Researcher: The target is a Mov34/MPN/PAD-1 family protein from Alicyclobacillus: MPTWNLILSSEAPEWWGPPLAAEAAQWADTCWPDEALGWFCRTRAGQVVFRSIRVEATPYHFSIRPSDLVDWAYHLHDAGECVLASFHSHPMGGDSFSCADRRLALWAPWHVLFVSSPGGWVLRFARTTKT

The starting nanobody, numbered sequentially, is: QVQLQESGGGLVQPGGSLRLSCSASGSISSNSVMGWYRQALGKQRELVANITSDGKTSYIDSVKGRFTISRDNAKNMVYLQMNSLKPEDTAVYFCNAAIFDGGGLEIRYSYWGQGTQVTVSS

Computed backbone of the complex, before any changes:
């Protein structure tokens, strides 16, 4: 079986910027104290947007069926959008990736993680690679 | 700590105008994005407009051409000029400040105001 690595990157994706970070932070703040999920997508017109995902979540994990992820991916593809990154937050802190986090991250070349810190969020960027 | 205080909300008729203000206590660095969000009754809070410290703006489609965000960095103020108001603009409006470290890899602080009510009805 191929193994997947989710490798932390010292650099942000080329499309990353403060306005997108602020939108994701707003969503993470809204979901507090539960984990927040989302996608960063490129629209048909070429714009990068943040798309929030409502899921059943707790402060420590989220629950989403793999079939729901497939349905979301097909919906975005049919709309002419591509997924640039998956997103989630750790409101309880820690920058370790769970199995569920890795399954979410497989749908995109990048993963963006917001880790709770006093007064804000520490941002982590990761890439998915086959070994 | 930074505290944000919104003002300028109220009741207006459709087609009317309001100007929201947000004052920040404390230092808002040049590494910040300030924004206005709104939450209508029973709905999820949504972005209205963002402005970077160097003045780059963005708006959601439903407010483009009607709303203008601006900031005065010297006074630590952010404004939202709302023209041609519609009943669907009725919501509580929140000011937000996201403050980044110099490298842009951290939102060191995310601050929210308490909100100001805007009601558009005849």
């Amino acid at each position: 079986m191929p193994t997947w690595n989710l490798i932390l990157s010292s650099e942000a994706p080329e499309w990353w910027g403060p306005p997108l970070a602020a939108e994701a932070a707003q969503w993470a703040d809204t979901c507090w104290p539960d984990e927040a999920l989302g996608w960063f997508c490129r629209t048909r017109a070429g714009q990068v947007v943040f798309r929030s995902i409502r899921v059943e979540a707790t402060p420590y994990h989220f629950s989403i069926r793999p079939s729901d992820l497939v349905d979301w991916a097909y919906h975005l593809h049919d709309a002419g959008e591509c997924v640039l990154a998956s997103f989630h937050s750790h409101p309880m802190g820690g920058d370790s990736f769970s199995c569920a986090d890795r399954r979410l991250a497989l749908w995109a070349p990048w993963h963006v993680l917001f880790v709770s810190s006093p007064g804000g969020w520490v941002l982590r960027f990761a890439r998915t690679t086959k070994t | 700590q930074v505290q944000l205080q919104e003002s300028g909300g109220g009741l207006v008729q459709p087609g009317g105008s309001l100007r929201l203000s947000c004052s920040a206590s404390g230092s808002i660095s040049s590494n910040s994005v300030m924004g206005w969000y709104r939450q209508a009754l029973g709905k999820q809070r949504e972005l209205v407009a963002n402005i970077t410290s160097d003045g780059k703006t963005s708006y959601i489609d439903s407010v483009k051409g009607r709303f203008t965000i601006s900031r005065d960095n010297a006074k630590n103020m952010v404004y939202l000029q709302m023209n041609s108001l519609k009943p669907e603009d009725t919501a509580v409006y929140f000011c937000n400040a996201a403050i980044f470290d110099g490298g842009g890899l951290e939102i060191r602080y995310s601050y929210w105001g308490q909100g100001t009510q805007v009601t558009v009805s005849s």

Modeller: All structures and binding effects here are inferred by computation, not observed.

Researcher: The binder's Thr52, in CDR2, grazes target Pro19, and its Tyr109, in CDR3, skims the target's Pro118–Gly120 loop. How would Thr52→Ala + Tyr109→Gly change the interaction?

Modeller: It would strengthen it greatly, the prediction says, so this becomes the parent sequence. Neither new residue makes much contact, but binder Asn50 gains a hydrogen bond to the target's Pro19 backbone, and binder Tyr59 and Lys64 bond to target Gln47. Some contacts go, including binder Ser110's bond to target Asp29. Smaller side chains may let the nanobody settle differently, though neither substitution can be credited alone.

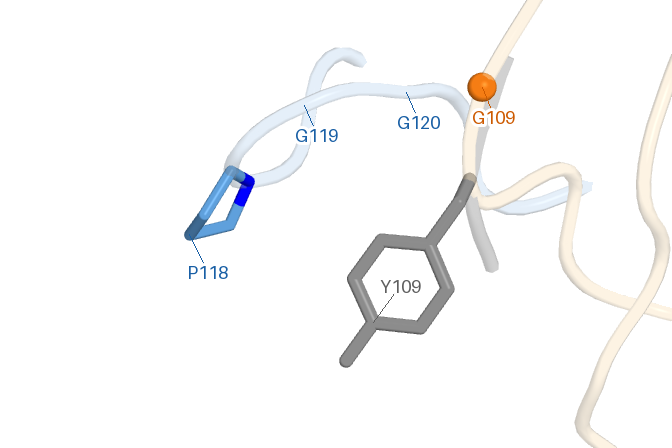
Tyr109→Gly beside target Pro118, Gly119 and Gly120, with the old side chain gray, the new orange and target residues blue. Here and below, any dashes link polar atoms that lie close in one sampled model; a bond that most other predictions lack is treated as absent in the text.

Researcher: In CDR3, Phe100 rests on target Pro18 and Ala21, Leu105 bonds backbone to backbone with target Leu123, and Gly109 brushes target Gly119. Does Phe100→Trp + Leu105→Phe + Gly109→Phe reduce binding?

Modeller: Yes, predicted binding falls sharply, and the parent sequence stays. No reliable pose emerges. The added bulk may crowd the loop, but the cause cannot be traced to one position.

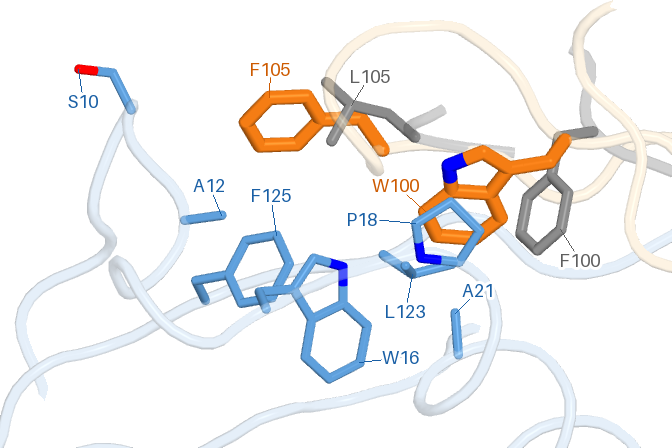
Leu105→Phe and Phe100→Trp with target Pro18, Ala21, Leu123 and Phe125.

Researcher: CDR3's Ile107 nestles against target Ala21, Phe114 and Leu123, and its backbone bonds to target Trp121. Is binding impaired by Leu105→Gly + Ile107→Tyr?

Modeller: Yes, severely in the prediction, so the pair is dropped. The binder cannot be placed with confidence. Tyrosine may overfill the hydrophobic patch, and glycine may loosen the backbone that pairs with the target's strand.

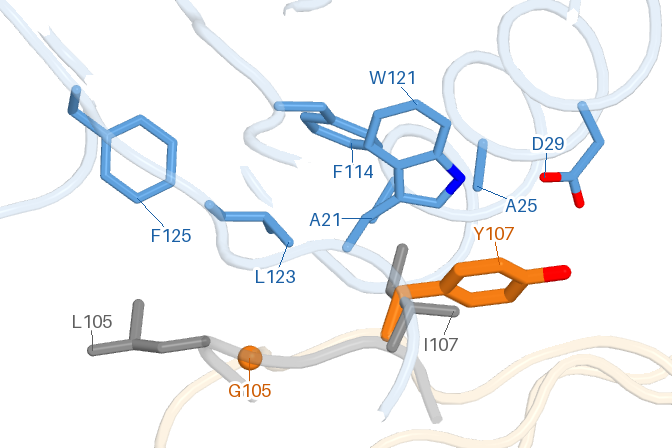
Ile107→Tyr and Leu105→Gly with target Ala21, Phe114, Trp121 and Leu123.

Researcher: CDR1's Val33 sits against target Pro18, Pro19 and Ala22, and CDR3's Glu106 against target Val122. Relative to the parent sequence, is Val33→Ile + Glu106→Gln tighter or looser?

Modeller: Much looser, as modelled, and it is discarded. Again there is no dependable pose. Both substitutions are conservative, but Val33 may have no room to grow against the target helix.

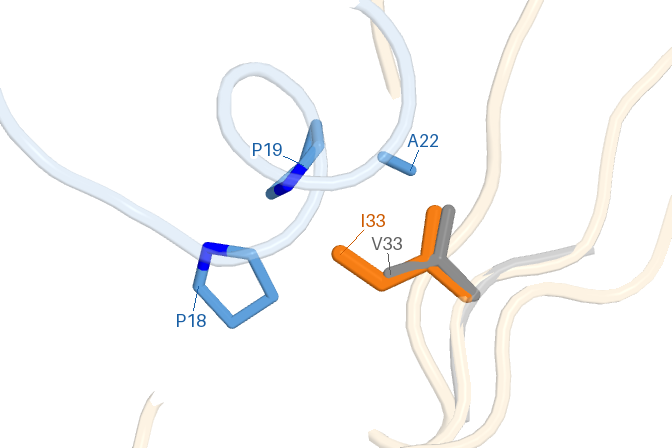
Val33→Ile, laid onto the earlier design's pose, with target Pro18, Pro19 and Ala22.

Researcher: CDR2's Tyr59 has that backbone bond to target Gln47. In CDR3, Arg108 skims target Gly119 and Gly120, and Ser110 just reaches target Asp29. Should Tyr59→Leu + Arg108→Tyr + Ser110→His go into affinity maturation?

Modeller: No, the set seems to undermine predicted binding. His110 bonds to target Asp29 and leans on Ala25 and Gln26, but Leu59 has no lasting contact and Tyr108 remains peripheral. These contacts leave the cause unclear.

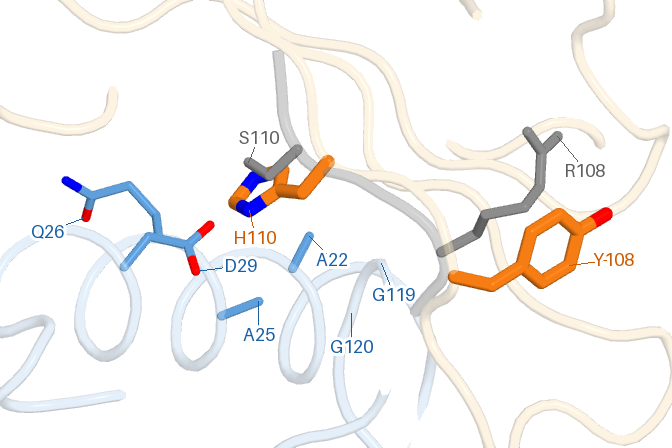
Ser110→His and Arg108→Tyr with target Ala25, Gln26, Asp29, Gly119 and Gly120.

Researcher: The parent sequence still has Tyr59 at target Gln47 and Glu106 on target Val122. If we swap in Tyr59→Leu + Glu106→Ile, does the binder hold on any differently?

Modeller: Yes, it is predicted to hold on better, and both are carried forward. Leu59 only grazes target Gln47, Ile106 lightly touches target Gly119 and Trp121 to Leu123, and binder Ala52 now rests on target Pro19. Isoleucine favors an extended backbone, which may help pairing with the target's strand, though its effect is not isolated.

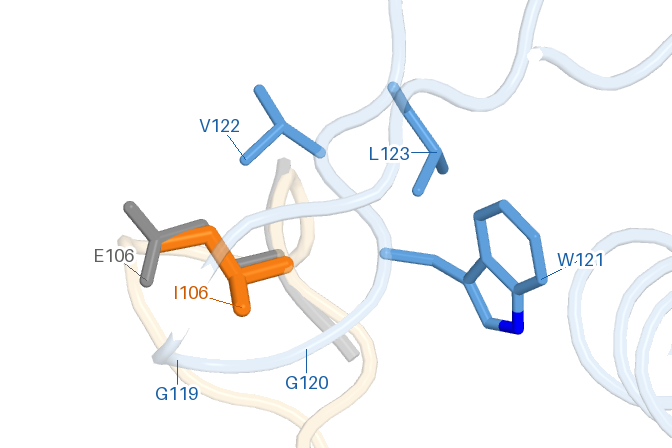
Glu106→Ile beside the target stretch from Gly119 to Leu123.

Researcher: Ala98 in CDR3 hardly reaches target Ala22. How would Ala98→Val alter the interaction?

Modeller: It is expected to strengthen it, and joins the parent sequence. Val98 now fits against target Ala22, probably filling a small hydrophobic gap. The gain comes even though binder Ile107 loses contact with target Ala21 and Ala25.

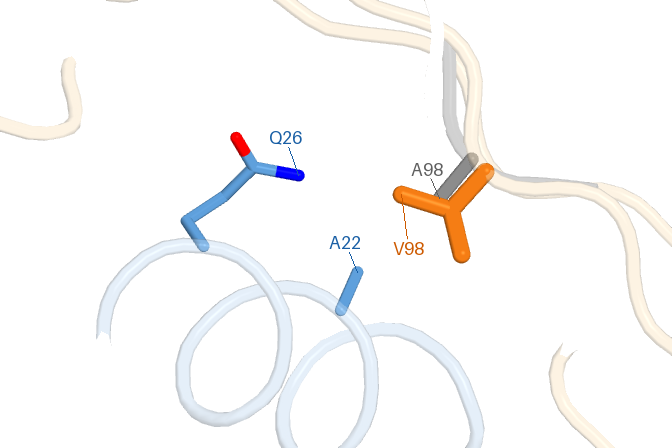
Ala98→Val with target Ala22 and Gln26.

Researcher: CDR2's Ser58 lightly touches target Pro19, Glu23 and Gln47. Does Ser58→Asn reduce binding?

Modeller: No, predicted binding holds about level, so the parent sequence is unchanged. Asn58 hydrogen-bonds to target Glu23 and Gln47, but those bonds may merely replace ones made with water.

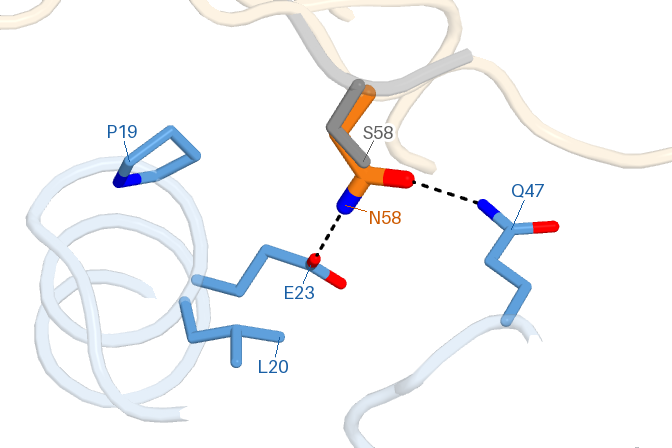
Ser58→Asn with target Pro19, Glu23 and Gln47.

Researcher: Ile107 now lies against target Phe114, Trp121 and Leu123. Is binding impaired by Ile107→Leu?

Modeller: Yes, heavily in the prediction, so isoleucine stays. Leu107 keeps its backbone bond and packing with target Trp121 and touches Ala25, but loses Phe114 and Leu123. The isomers branch at different carbons, so shape appears to matter beyond hydrophobicity.

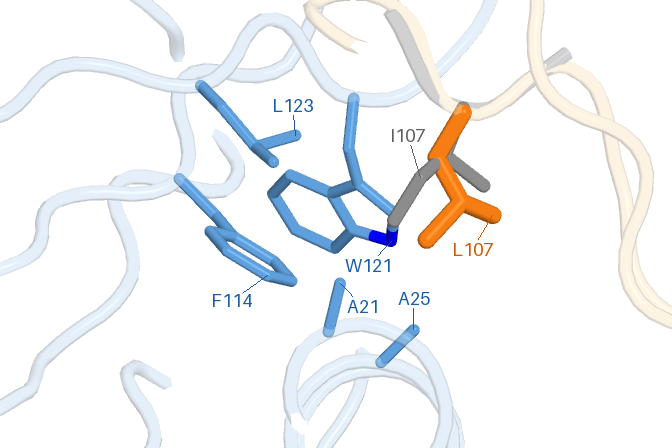
Ile107→Leu with target Ala25, Phe114, Trp121 and Leu123.

Researcher: Phe100 covers target Pro18 and Ala21, while Leu105 bonds to target Leu123 and touches Phe125. Is Phe100→Ser + Leu105→Phe a tighter or looser binder?

Modeller: Looser, by the prediction, and it is set aside. Phe105 preserves the leucine's contacts, but Ser100 makes no consistent contact, and binder Ile107 slips from target Phe114 and Leu123 toward Ala25. Losing hydrophobic cover at position 100 is the likelier cause.

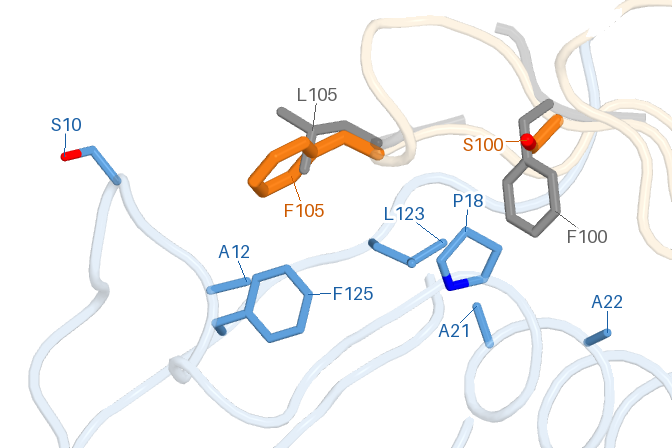
Leu105→Phe and Phe100→Ser with target Pro18, Ala21, Leu123 and Phe125.

Researcher: CDR2's Asn50 lies against target Pro19, and Leu105 remains at target Leu123 and Phe125. Should Asn50→Pro + Leu105→Ile be taken forward?

Modeller: No, predicted binding suffers greatly. Pro50 still touches target Pro19, but binder Ala52 no longer does. Ile105 keeps the backbone bond and loses target Phe125. Proline lacks a backbone NH and may distort the nanobody's own strand, though either substitution could be responsible.

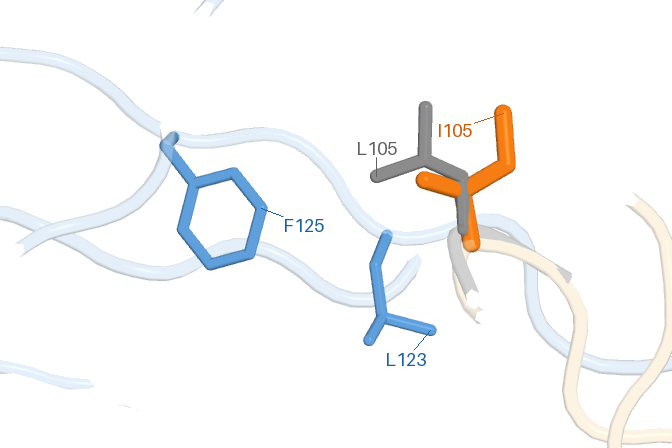
Leu105→Ile with target Leu123 and Phe125.

Researcher: With Asn50 on target Pro19 and Ile107 in its hydrophobic patch, does swapping in Asn50→Lys + Ile107→Val change the hold?

Modeller: Yes, the modelled hold is far weaker, and neither is kept. Lys50 bonds to the target's Pro19 backbone and forms a salt bridge with Glu23, while binder Ala52 and Lys64 lose their contacts with target Pro19 and Gln47. Val107, like leucine, misses target Phe114 and Leu123, which plausibly outweighs the salt bridge.

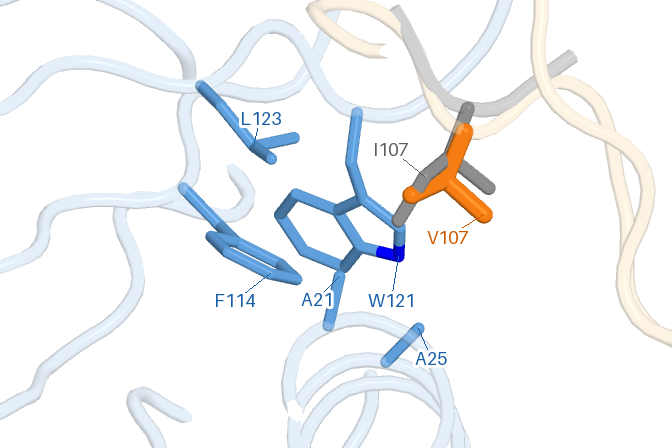
Ile107→Val with target Ala25, Phe114, Trp121 and Leu123.

Researcher: CDR2's Lys56 grazes target Pro19, Ser58 skims target Glu23 and Gln47, and Phe100 covers target Pro18 and Ala21. How would Lys56→Ser + Ser58→Asn + Phe100→Leu affect the interaction?

Modeller: It likely wouldn't change predicted binding, so the parent sequence stands. Ser56 stays marginal, Asn58 bonds to target Glu23 and Gln47 again, and Leu100 keeps target Pro18 but loses Ala21. A smaller hydrophobic residue seems tolerable at 100 in this combination.

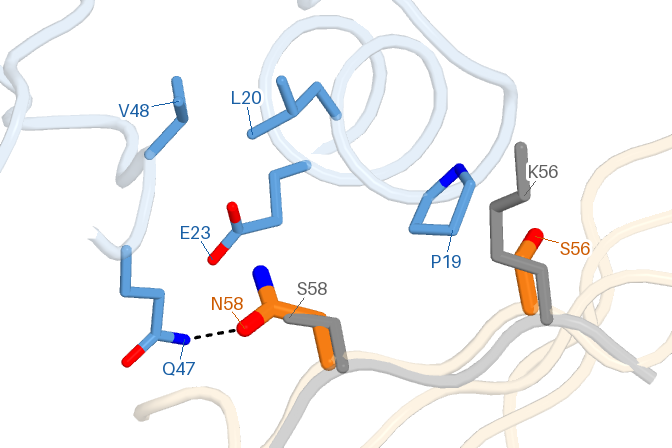
Ser58→Asn and Lys56→Ser with target Pro19, Glu23 and Gln47.

Researcher: Ser58 keeps its light contacts, CDR3's Gly102 has no regular target partner, and Ser110 just reaches target Asp29. Does Ser58→Asn + Gly102→Glu + Ser110→Asn reduce binding?

Modeller: No, it increases predicted binding and becomes the parent sequence. Asn58 bonds as before, Glu102 makes no steady contact, and Asn110 hydrogen-bonds to target Gln26 and Asp29. Since Asn58 alone is neutral, Asn110 is a plausible contributor, although Glu102 could act through the loop's shape.

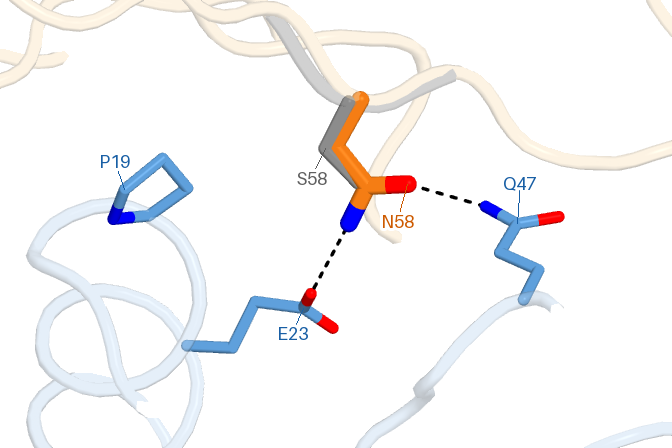
Ser58→Asn with target Pro19, Glu23 and Gln47.

Researcher: Phe100 sits on target Pro18 and Ala21, and Asn110 bonds to target Gln26 and Asp29. Is binding impaired by Phe100→Lys + Asn110→Asp?

Modeller: Yes, drastically in the prediction, and the pair is rejected. No trustworthy pose is found. Lysine would bring charge to a nonpolar surface, and aspartate could repel target Asp29.

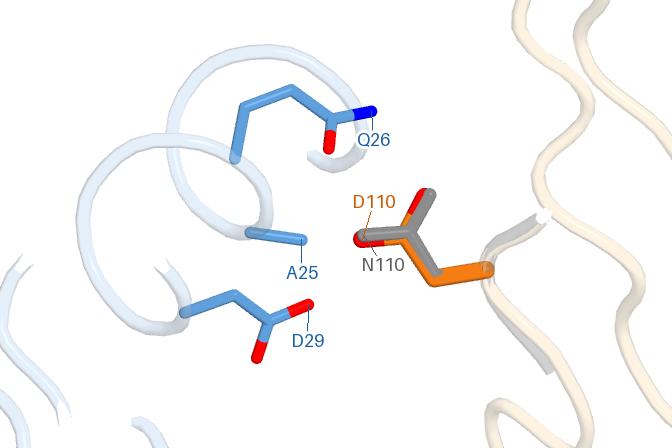
Asn110→Asp, laid onto the earlier design's pose, with target Ala25, Gln26 and Asp29.

Researcher: CDR3's Gly104 brushes target Leu123. Is Gly104→Glu tighter or looser than the parent sequence?

Modeller: Neither; computed affinity is about the same, so glycine stays. Glu104 meets target Pro18, while binder Leu59 loses a backbone bond to target Gln47 that it makes in the parent sequence. The changes may offset each other.

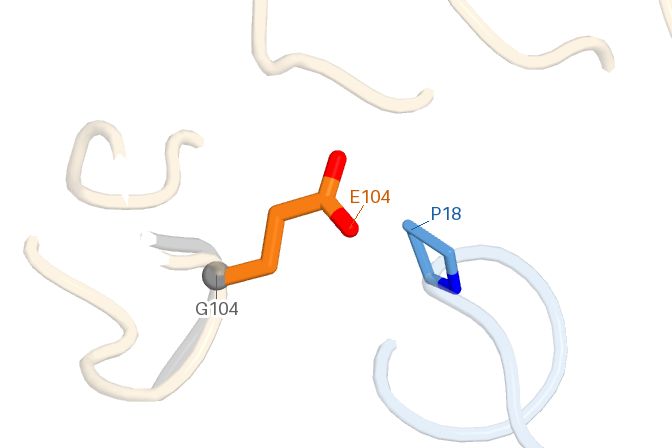
Gly104→Glu with target Pro18.

Researcher: Which design comes out best?

Modeller: The one carrying Thr52→Ala + Ser58→Asn + Tyr59→Leu + Ala98→Val + Gly102→Glu + Glu106→Ile + Tyr109→Gly + Ser110→Asn. It has a confidently modelled interface and is predicted to bind far better than the start: QVQLQESGGGLVQPGGSLRLSCSASGSISSNSVMGWYRQALGKQRELVANIASDGKTNLIDSVKGRFTISRDNAKNMVYLQMNSLKPEDTAVYFCNAVIFDEGGLIIRGNYWGQGTQVTVSS

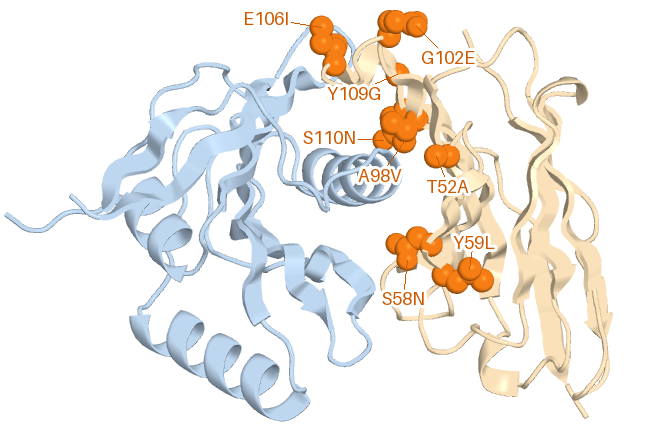
The final complex, with the target pale blue, the binder pale orange and side chains that differ from the start as orange spheres.

Researcher: What does this target want from a binder?

Modeller: The predictions favor CDR3 backbone pairing with target Trp121 and Leu123 through binder positions 107 and 105, with isoleucine at 107 reaching target Phe114 and Leu123. The target's helical face from Pro18 to Ala22 suits compact nonpolar residues, namely binder Val33, Ala52 and Val98, plus phenylalanine or perhaps leucine at 100.

Neutral polar groups suit the surrounding residues: binder Asn50 at the target's Pro19 backbone and binder Asn110 at target Gln26 and Asp29. Framework Tyr37 and Trp112 also rest on target Gln26, and Leu47 on target Glu23.

The clearest thing to avoid is reshaping Ile107. Evidence from combined substitutions also argues against polar or charged residues at 100, an acid at 110, proline at 50 and added aromatic bulk across CDR3. A new hydrogen bond or salt bridge does not by itself ensure better predicted binding.